The starting design was a 63-residue minibinder that lay with two helices against its target, a hemerythrin-like domain-containing protein from Gammaproteobacteria.

Target sequence: MNPELDQFLSSMKKTMEEVVIPNLTDSFAIEQAGIVAATLGYLETIHDKVFHYELFENSEYKNILLKTLDIFAGDTDDDQLCAALARIKDHFAHDKPEDQTPLRSYKFIRGSNENMKEMLCELIQLQPGMDATARNEFEMLLKPFYQAIEKRERAWVKALGFDPEADQLPDVADILYQDDLLRFNPGSGA

Starting binder sequence: LLEKIYLTIDIAEQQLTEEESKRELIVAIKKNKWMLKLAAPLDPEVIAAVKELDEVQKEYEAS

Modelled complex:
């Protein structure tokens, strides 16, 4: 592919910084143009990881929702909880947990992920209706899941410079490509 | 407009330590302000939302 997406982004950033901004006089316009240039620079750092980020989240959300179904494999008397569990099963009929998701479009994976995020949020709101043992098991799933989200989301926006502890965060590539089989390393023994 | 960020706050306070929650939420707030300023900087609803997020950020930084 030529030009590459990063070449487009870097060229637009360069044009903003070298041509547009130096010819502006209005302070608001200069600030907005600076935001655009910085955003282009950020997109250059993450553009090649966007699809794998969504694939990683698809796998993680499928995993926690499957474990949730296992916790509630027995009957429940709570009508809202029953309906929420049925929605998870209906979702998995359209995006099966065992599917090879790299063969799905980005739009398909993103839509599936948004639906699973909504379903998990609904389950969190339904915790008061869970029996005490099942609620405790569910809470034990949520803690490490959200700790991982916290680190992944901070790593994803690290290049924007918002995080005062950015130097302690992993690169998002190390989160998304943990297995050496996911990396092209000809000549490595791994 | 701000519904998802307040839900994120509630979940983080429930699931994370105080220090982890504060870091996550300050970054999330800054990210959302950035996107709002980029998308519609002159929209009165966006201007109001950015001001509200400024206040929430100050509360977290002061704690």
């Amino acid at each position: 592919m030529n030009p590459e997406l990063d070449q487009f982004l870097s060229s637009m950033k360069k044009t903003m910084e070298e041509v547009v901004i130096p010819n502006l006089t209005d302070s608001f316009a200069i600030e907005q143009a600076g935001i655009v240039a910085a955003t282009l620079g950020y997109l250059e750092t993450i553009h090649d990881k966007v699809f794998h980020y969504e694939l990683f989240e698809n796998s993680e959300y499928k995993n926690i929702l499957l474990k949730t179904l296992d916790i509630f494999a027995g009957d429940t008397d709570d009508d809202q909880l029953c309906a929420a569990l049925a929605r998870i099963k209906d979702h998995f009929a359209h995006d099966k947990p065992e599917d090879q998701t790299p063969l799905r479009s980005y739009k398909f994976i993103r839509g599936s992920n948004e639906n699973m995020k909504e379903m998990l949020c609904e389950l969190i709101q339904l915790q008061p209706g869970m029996d005490a043992t099942a609620r405790n098991e569910f809470e034990m799933l949520l803690k490490p899941f959200y700790q991982a989200i916290e680190k992944r989301e901070r790593a994803w926006v690290k290049a924007l410079g918002f995080d005062p502890e950015a130097d302690q965060l992993p690169d998002v590539a190390d989160i998304l490509y943990q297995d050496d089989l996911l990396r092209f390393n000809p000549g490595s023994g791994a | 407009l701000l519904e998802k960020i307040y839900l994120t706050i509630d979940i983080a306070e429930q699931q994370l330590t105080e220090e982890e929650s504060k870091r996550e939420l300050i970054v999330a707030i800054k990210k959302n302000k950035w996107m709002l300023k980029l998308a519609a900087p002159l929209d009165p609803e966006v201007i109001a939302a950015v001001k509200e997020l400024d206040e929430v950020q100050k509360e977290y930084e002061a704690s």

The binder's first helix and the loop after it ran past the target's Cys121, Gln127, Leu142 and Tyr146. Its second helix crossed a charged stretch of the target, including Glu150, Glu153 and Arg154, then reached a greasier surface around Phe162 and Ile35. The following loop rested by the target's Phe28. All structures and binding effects described here came from computation, not from experiment. Each mutant was made from the running best, initially the starting design, and compared with it.

The first mutant carried Leu42Tyr, in the loop after the binder's second helix, and the predicted verdict was neutral for binding. Leucine had rested against the target's Phe28, and tyrosine did the same. The aromatic ring and hydroxyl found no new partner, so either side chain apparently served to cover this spot. Leu42 stayed.

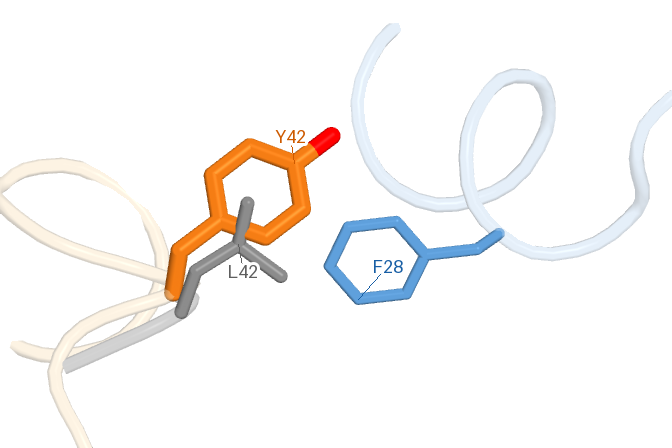
Leu42Tyr beside the target's Phe28, with the old side chain in gray, the new one in orange and target residues in blue. The close-ups each come from a single predicted structure, whose polar contacts are dashed; a bond that most other predictions lack is treated as absent in the text.

Leu7Tyr, in the first helix, was computed to be affinity-reducing. Leucine had sat against the target's Cys121, whereas the tyrosine mutant could not be placed on the target reliably. A longer, more rigid side chain with a polar tip may have fitted this site poorly, though that was only an inference. The change was dropped.

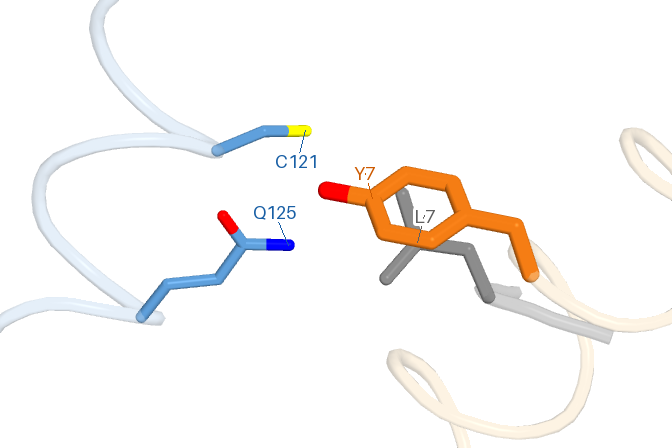
Leu7Tyr near the target's Cys121 and Gln125.

With Arg23Gln, in the second helix, the modelled interaction with the target suffered. Arginine had lain along the target's Arg154 and Glu165, forming a salt bridge with the latter. No dependable pose emerged for the mutant, but glutamine is shorter and uncharged, so losing that reach and attraction was a plausible cause. Arg23 was kept.

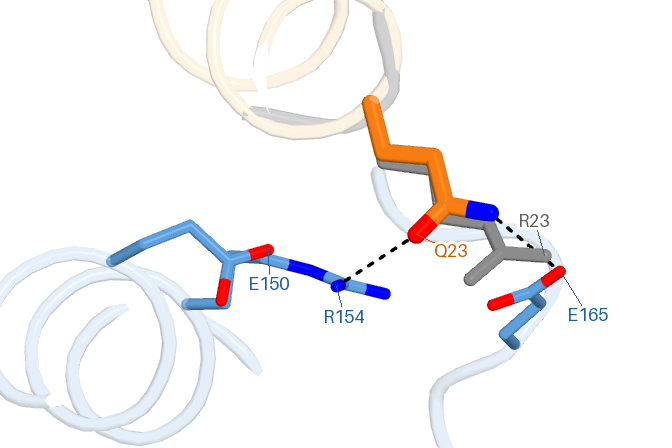
Arg23Gln with the target's Glu150, Arg154 and Glu165.

All told, the Lys31Leu mutant was predicted to bind the target more strongly. Lysine, in the second helix, had formed a salt bridge with the target's Glu153 and touched Val157. Leucine gave up the bridge, kept Val157 and added Phe162. Exposed salt bridges often contribute little because water competes for both charges, so covering more nonpolar surface may have been the better trade. This mutant became the running best.

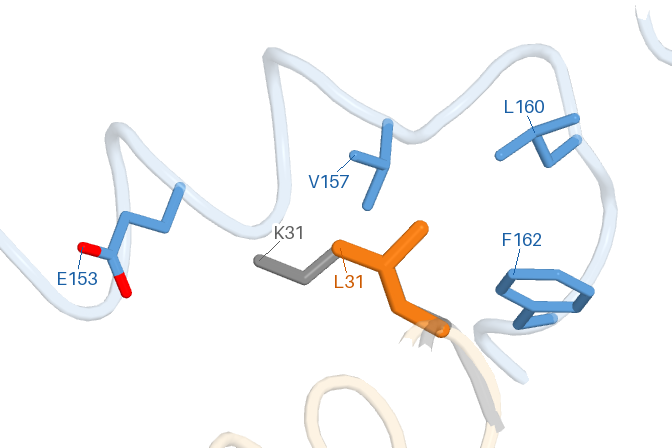
Lys31Leu among the target's Glu153, Val157, Leu160 and Phe162.

With Glu20Asn applied, binding was expected to be greatly reduced. In the running best, this glutamate early in the second helix leaned on the target's Gln147 and hydrogen-bonded to it. The asparagine mutant had no trustworthy placement. Asparagine can also form hydrogen bonds, but it is a carbon shorter and may have failed to span the gap. Glu20 remained.

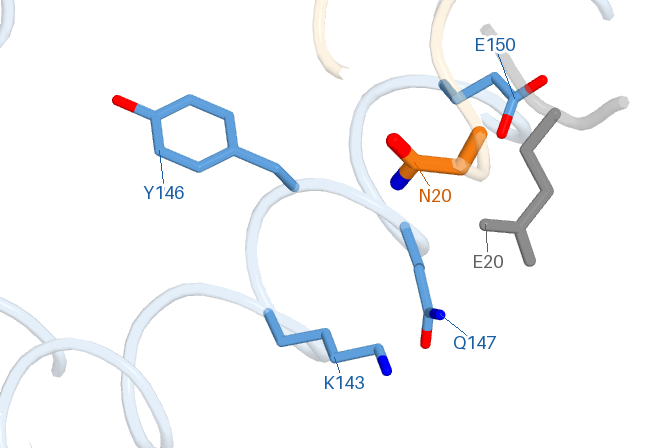
Glu20Asn alongside the target's Lys143, Tyr146, Gln147 and Glu150.

The model suggested that Leu31Ile hindered recognition of the target. Like leucine, isoleucine touched the target's Val157 and Phe162, although elsewhere the binder's Arg23 lost its packing against the target's Glu165. The local contacts did not explain the difference between these two isomers, and the role of the distant loss was unclear. Leucine was retained.

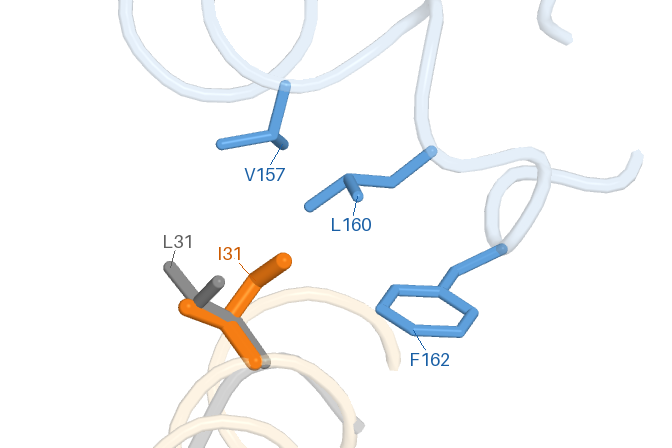
Leu31Ile next to the target's Val157, Leu160 and Phe162.

For Leu38Asp, late in the second helix, the computed verdict was destabilizing for binding. Both side chains touched the target's Ile35, so the partner stayed the same while the chemistry changed. Pressing a carboxylate against a hydrocarbon side chain probably cost it some contact with water and offered nothing in return. The running best kept Leu38.

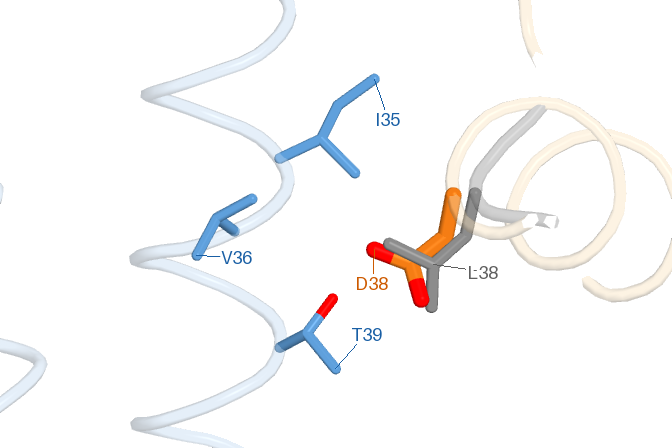
Leu38Asp by the target's Ile35, Val36 and Thr39.

Leu16Pro, in the loop between the first and second helices, was predicted to be strongly affinity-reducing. Leucine had nestled against the target's Tyr146, Gln147 and Glu150, while the proline mutant's position was uncertain. Proline has less reach and restricts the backbone, so it may have both removed packing and distorted the loop. It was not carried forward.

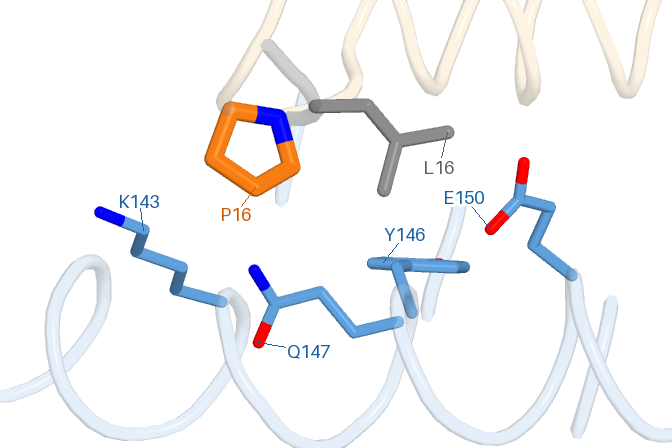
Leu16Pro with the target's Lys143, Tyr146, Gln147 and Glu150.

The modelled interaction between the target and the Leu16Gln mutant suffered, though less severely. Again, no reliable pose was found. Glutamine places none of proline's constraints on the backbone, which suggested that leucine's nonpolar bulk against the target's Tyr146 and its neighbours mattered in its own right. Leu16 stayed in place.

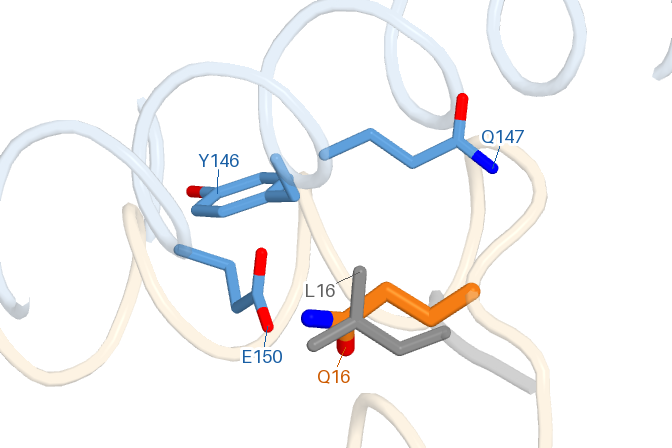
Leu16Gln laid onto the earlier design's pose, beside the target's Tyr146, Gln147 and Glu150.

Overall, the Gln15Phe mutant was computed to bind the target far more strongly. Glutamine, at the end of the first helix, had touched the target's Leu142 and Tyr146. Phenylalanine kept those contacts and extended to Ile124, Glu139 and Lys143. Its ring seemed to fill a largely hydrophobic hollow, to which even glutamate and lysine could contribute through the carbon portions of their side chains. Gln15Phe joined Lys31Leu in the running best.

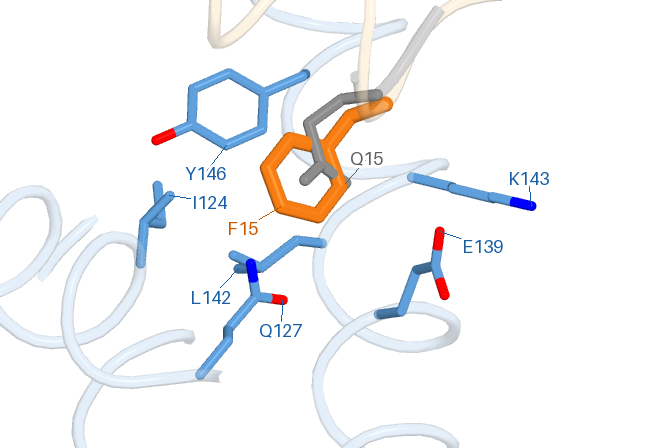
Gln15Phe among the target's Ile124, Glu139, Leu142, Lys143 and Tyr146.

Once Phe15Asp was applied, predicted binding was sharply reduced. The mutant could not be positioned with confidence. The change removed the ring that had lain among the target's Ile124, Leu142 and Tyr146, and substituted a small, negatively charged group near Glu139. Lost packing and an unwelcome charge were both likely contributors, and Phe15 was kept.

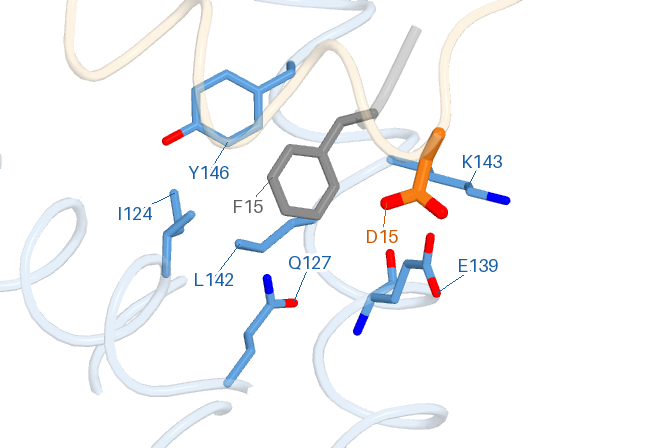
Phe15Asp laid onto the earlier design's pose, with the target's Ile124, Glu139, Leu142, Lys143 and Tyr146.

According to the model, Leu31Val did not appreciably affect recognition of the target. Valine preserved the contacts with the target's Val157 and Phe162 despite being smaller. Since valine and isoleucine both branch next to the backbone, branching alone could not account for isoleucine's poorer showing. With no clear gain, Leu31 remained.

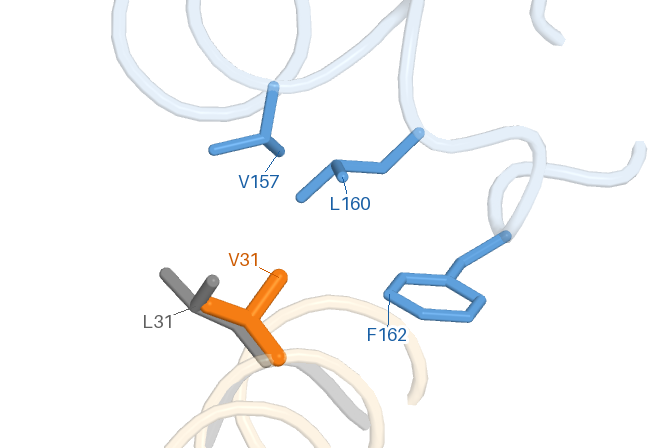
Leu31Val near the target's Val157, Leu160 and Phe162.

The next change was Trp34Phe, in the second helix, and its predicted effect on binding was neutral. Tryptophan had fitted against the target's Ile35, Ala38, Leu160 and Phe162 while hydrogen-bonding to Thr39. Phenylalanine touched all the same residues, with simple packing in place of the hydrogen bond. That bond therefore seemed dispensable when a ring still covered the patch. Trp34 was retained.

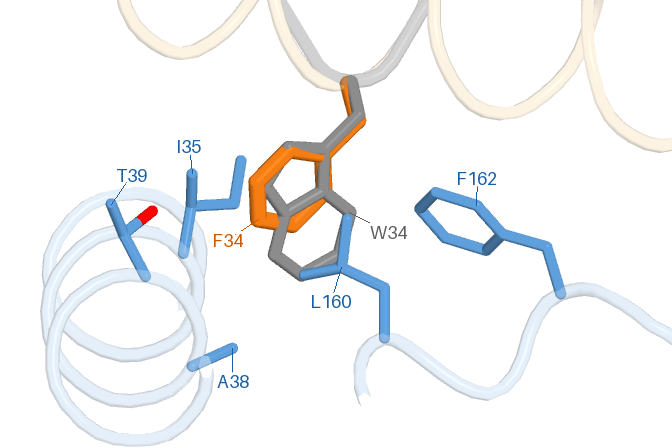
Trp34Phe amid the target's Ile35, Ala38, Thr39, Leu160 and Phe162.

Trp34His was computed to be affinity-neutral. Histidine kept the hydrogen bond to the target's Thr39 and the packing against Ile35 and Phe162, but no longer reached Ala38 or Leu160. All three side chains tried here offered an aromatic ring to Ile35 and Phe162, which may have been the main requirement. The running best was unchanged.

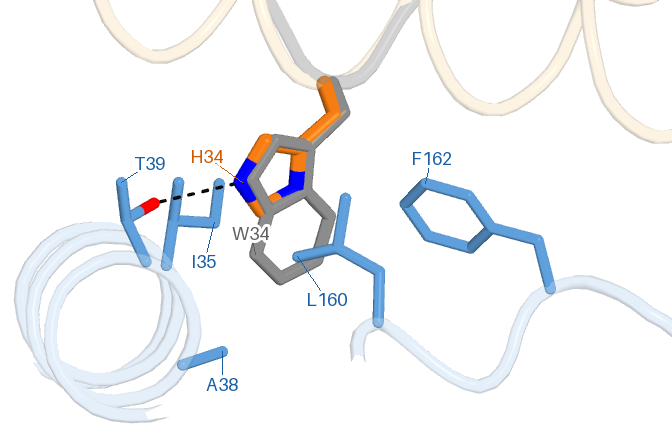
Trp34His with the target's Ile35, Ala38, Thr39, Leu160 and Phe162.

With Glu24Tyr, in the second helix, the predicted interaction benefited. Glutamate had touched the target's Glu150 while sitting close to another negative charge, Glu153. Tyrosine lay against both and formed a hydrogen bond to Glu153, apparently turning a repulsion into a favorable contact. The gain came even though the binder's Leu31 lost touch with the target's Val157. Glu24Tyr was carried forward with Gln15Phe and Lys31Leu.

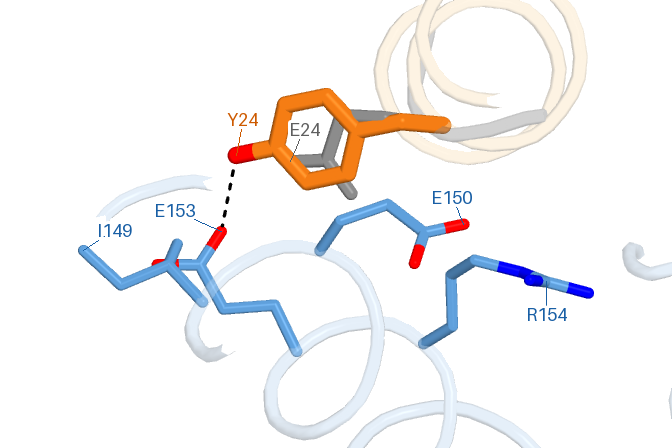
Glu24Tyr beside the target's Ile149, Glu150, Glu153 and Arg154.

On balance, the Tyr24Thr mutant was expected to bind more weakly. Threonine still touched the target's Glu150 but lost both the packing and the hydrogen bond with Glu153. Elsewhere, the binder's Leu31 and Leu38 picked up the target's Val157 and Thr39, respectively, while its Arg23 slipped off Glu165. Threonine is also uncharged, so tyrosine's reach probably mattered beyond the mere removal of a charge. Tyr24 stayed.

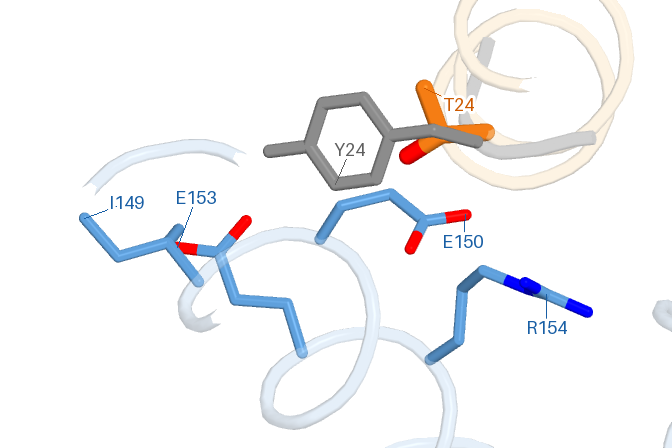
Tyr24Thr alongside the target's Ile149, Glu150, Glu153 and Arg154.

With Glu20Gln applied, modelled binding was maintained. In the running best at this stage, glutamate simply rested against the target's Gln147, and glutamine touched Glu150 instead. Glutamine and asparagine both remove the charge, but only glutamine keeps glutamate's length, so their contrasting outcomes suggested that length mattered more than charge here. The change was not adopted.

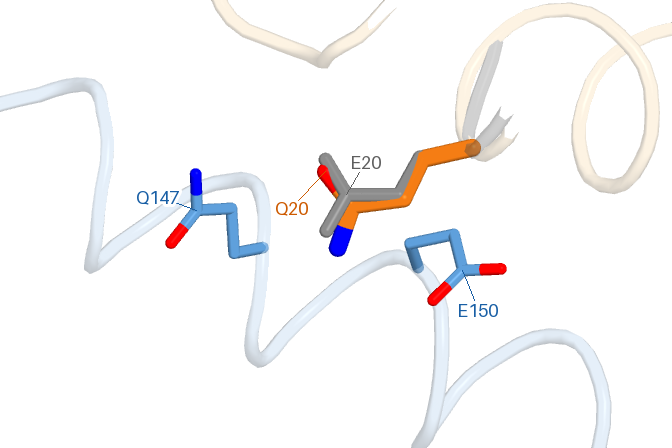
Glu20Gln near the target's Gln147 and Glu150.

The model indicated that Gln14Glu, in the first helix, left recognition of the target about the same. Both side chains hydrogen-bonded to the target's Gln127, whose amide can partner either a neutral or a charged group. The binder's Leu31 and Leu38 also gained contacts with the target's Val157 and Thr39, without evident benefit. Gln14 was kept.

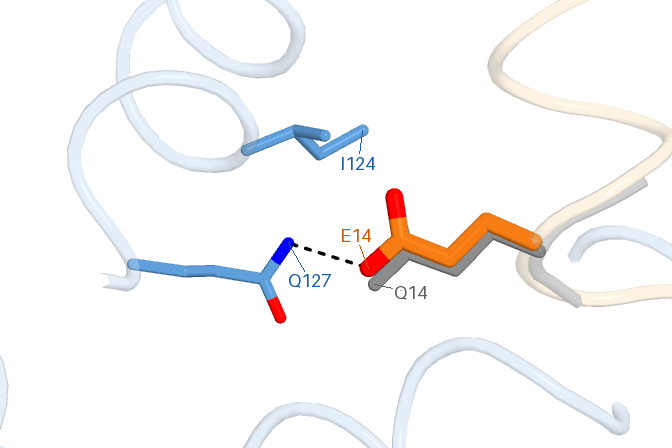
Gln14Glu next to the target's Ile124 and Gln127.

The best design overall combined Gln15Phe, Glu24Tyr and Lys31Leu. It was predicted to bind far better than the starting design, and its interface was modelled with confidence.

Final binder sequence: LLEKIYLTIDIAEQFLTEEESKRYLIVAIKLNKWMLKLAAPLDPEVIAAVKELDEVQKEYEAS

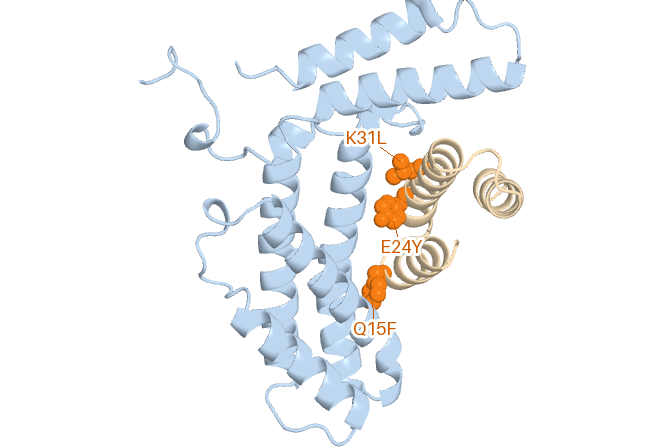
The whole final complex, with the target in pale blue, the binder in pale orange and the side chains that differ from the start as orange spheres.

For this target, the predictions favored hydrophobic contacts on either side of a charged middle. On one side, they called for phenylalanine at binder position 15, among the target's Ile124, Leu142 and Tyr146, supported by leucines at positions 7 and 16. On the other, they favored leucine or valine at position 31 against the target's Phe162, and leucine at 38 against Ile35. Tryptophan, phenylalanine and histidine served about equally at 34.

In the middle, the preference was for long side chains with polar ends: glutamate or glutamine at binder position 20, arginine at 23 near the target's Glu150 and Glu165, and tyrosine at 24 reaching Glu153. There was some latitude at position 14, which accepted glutamine or glutamate, and at 42, which accepted leucine or tyrosine.

The predictions argued against aspartate at the hydrophobic positions 15 and 38, proline or glutamine at 16, a negative charge at 24, and shorter side chains at 20, 23 and 24. They also disfavored tyrosine at 7 and isoleucine at 31, a reminder that neither added bulk nor similar chemistry guaranteed a good modelled fit.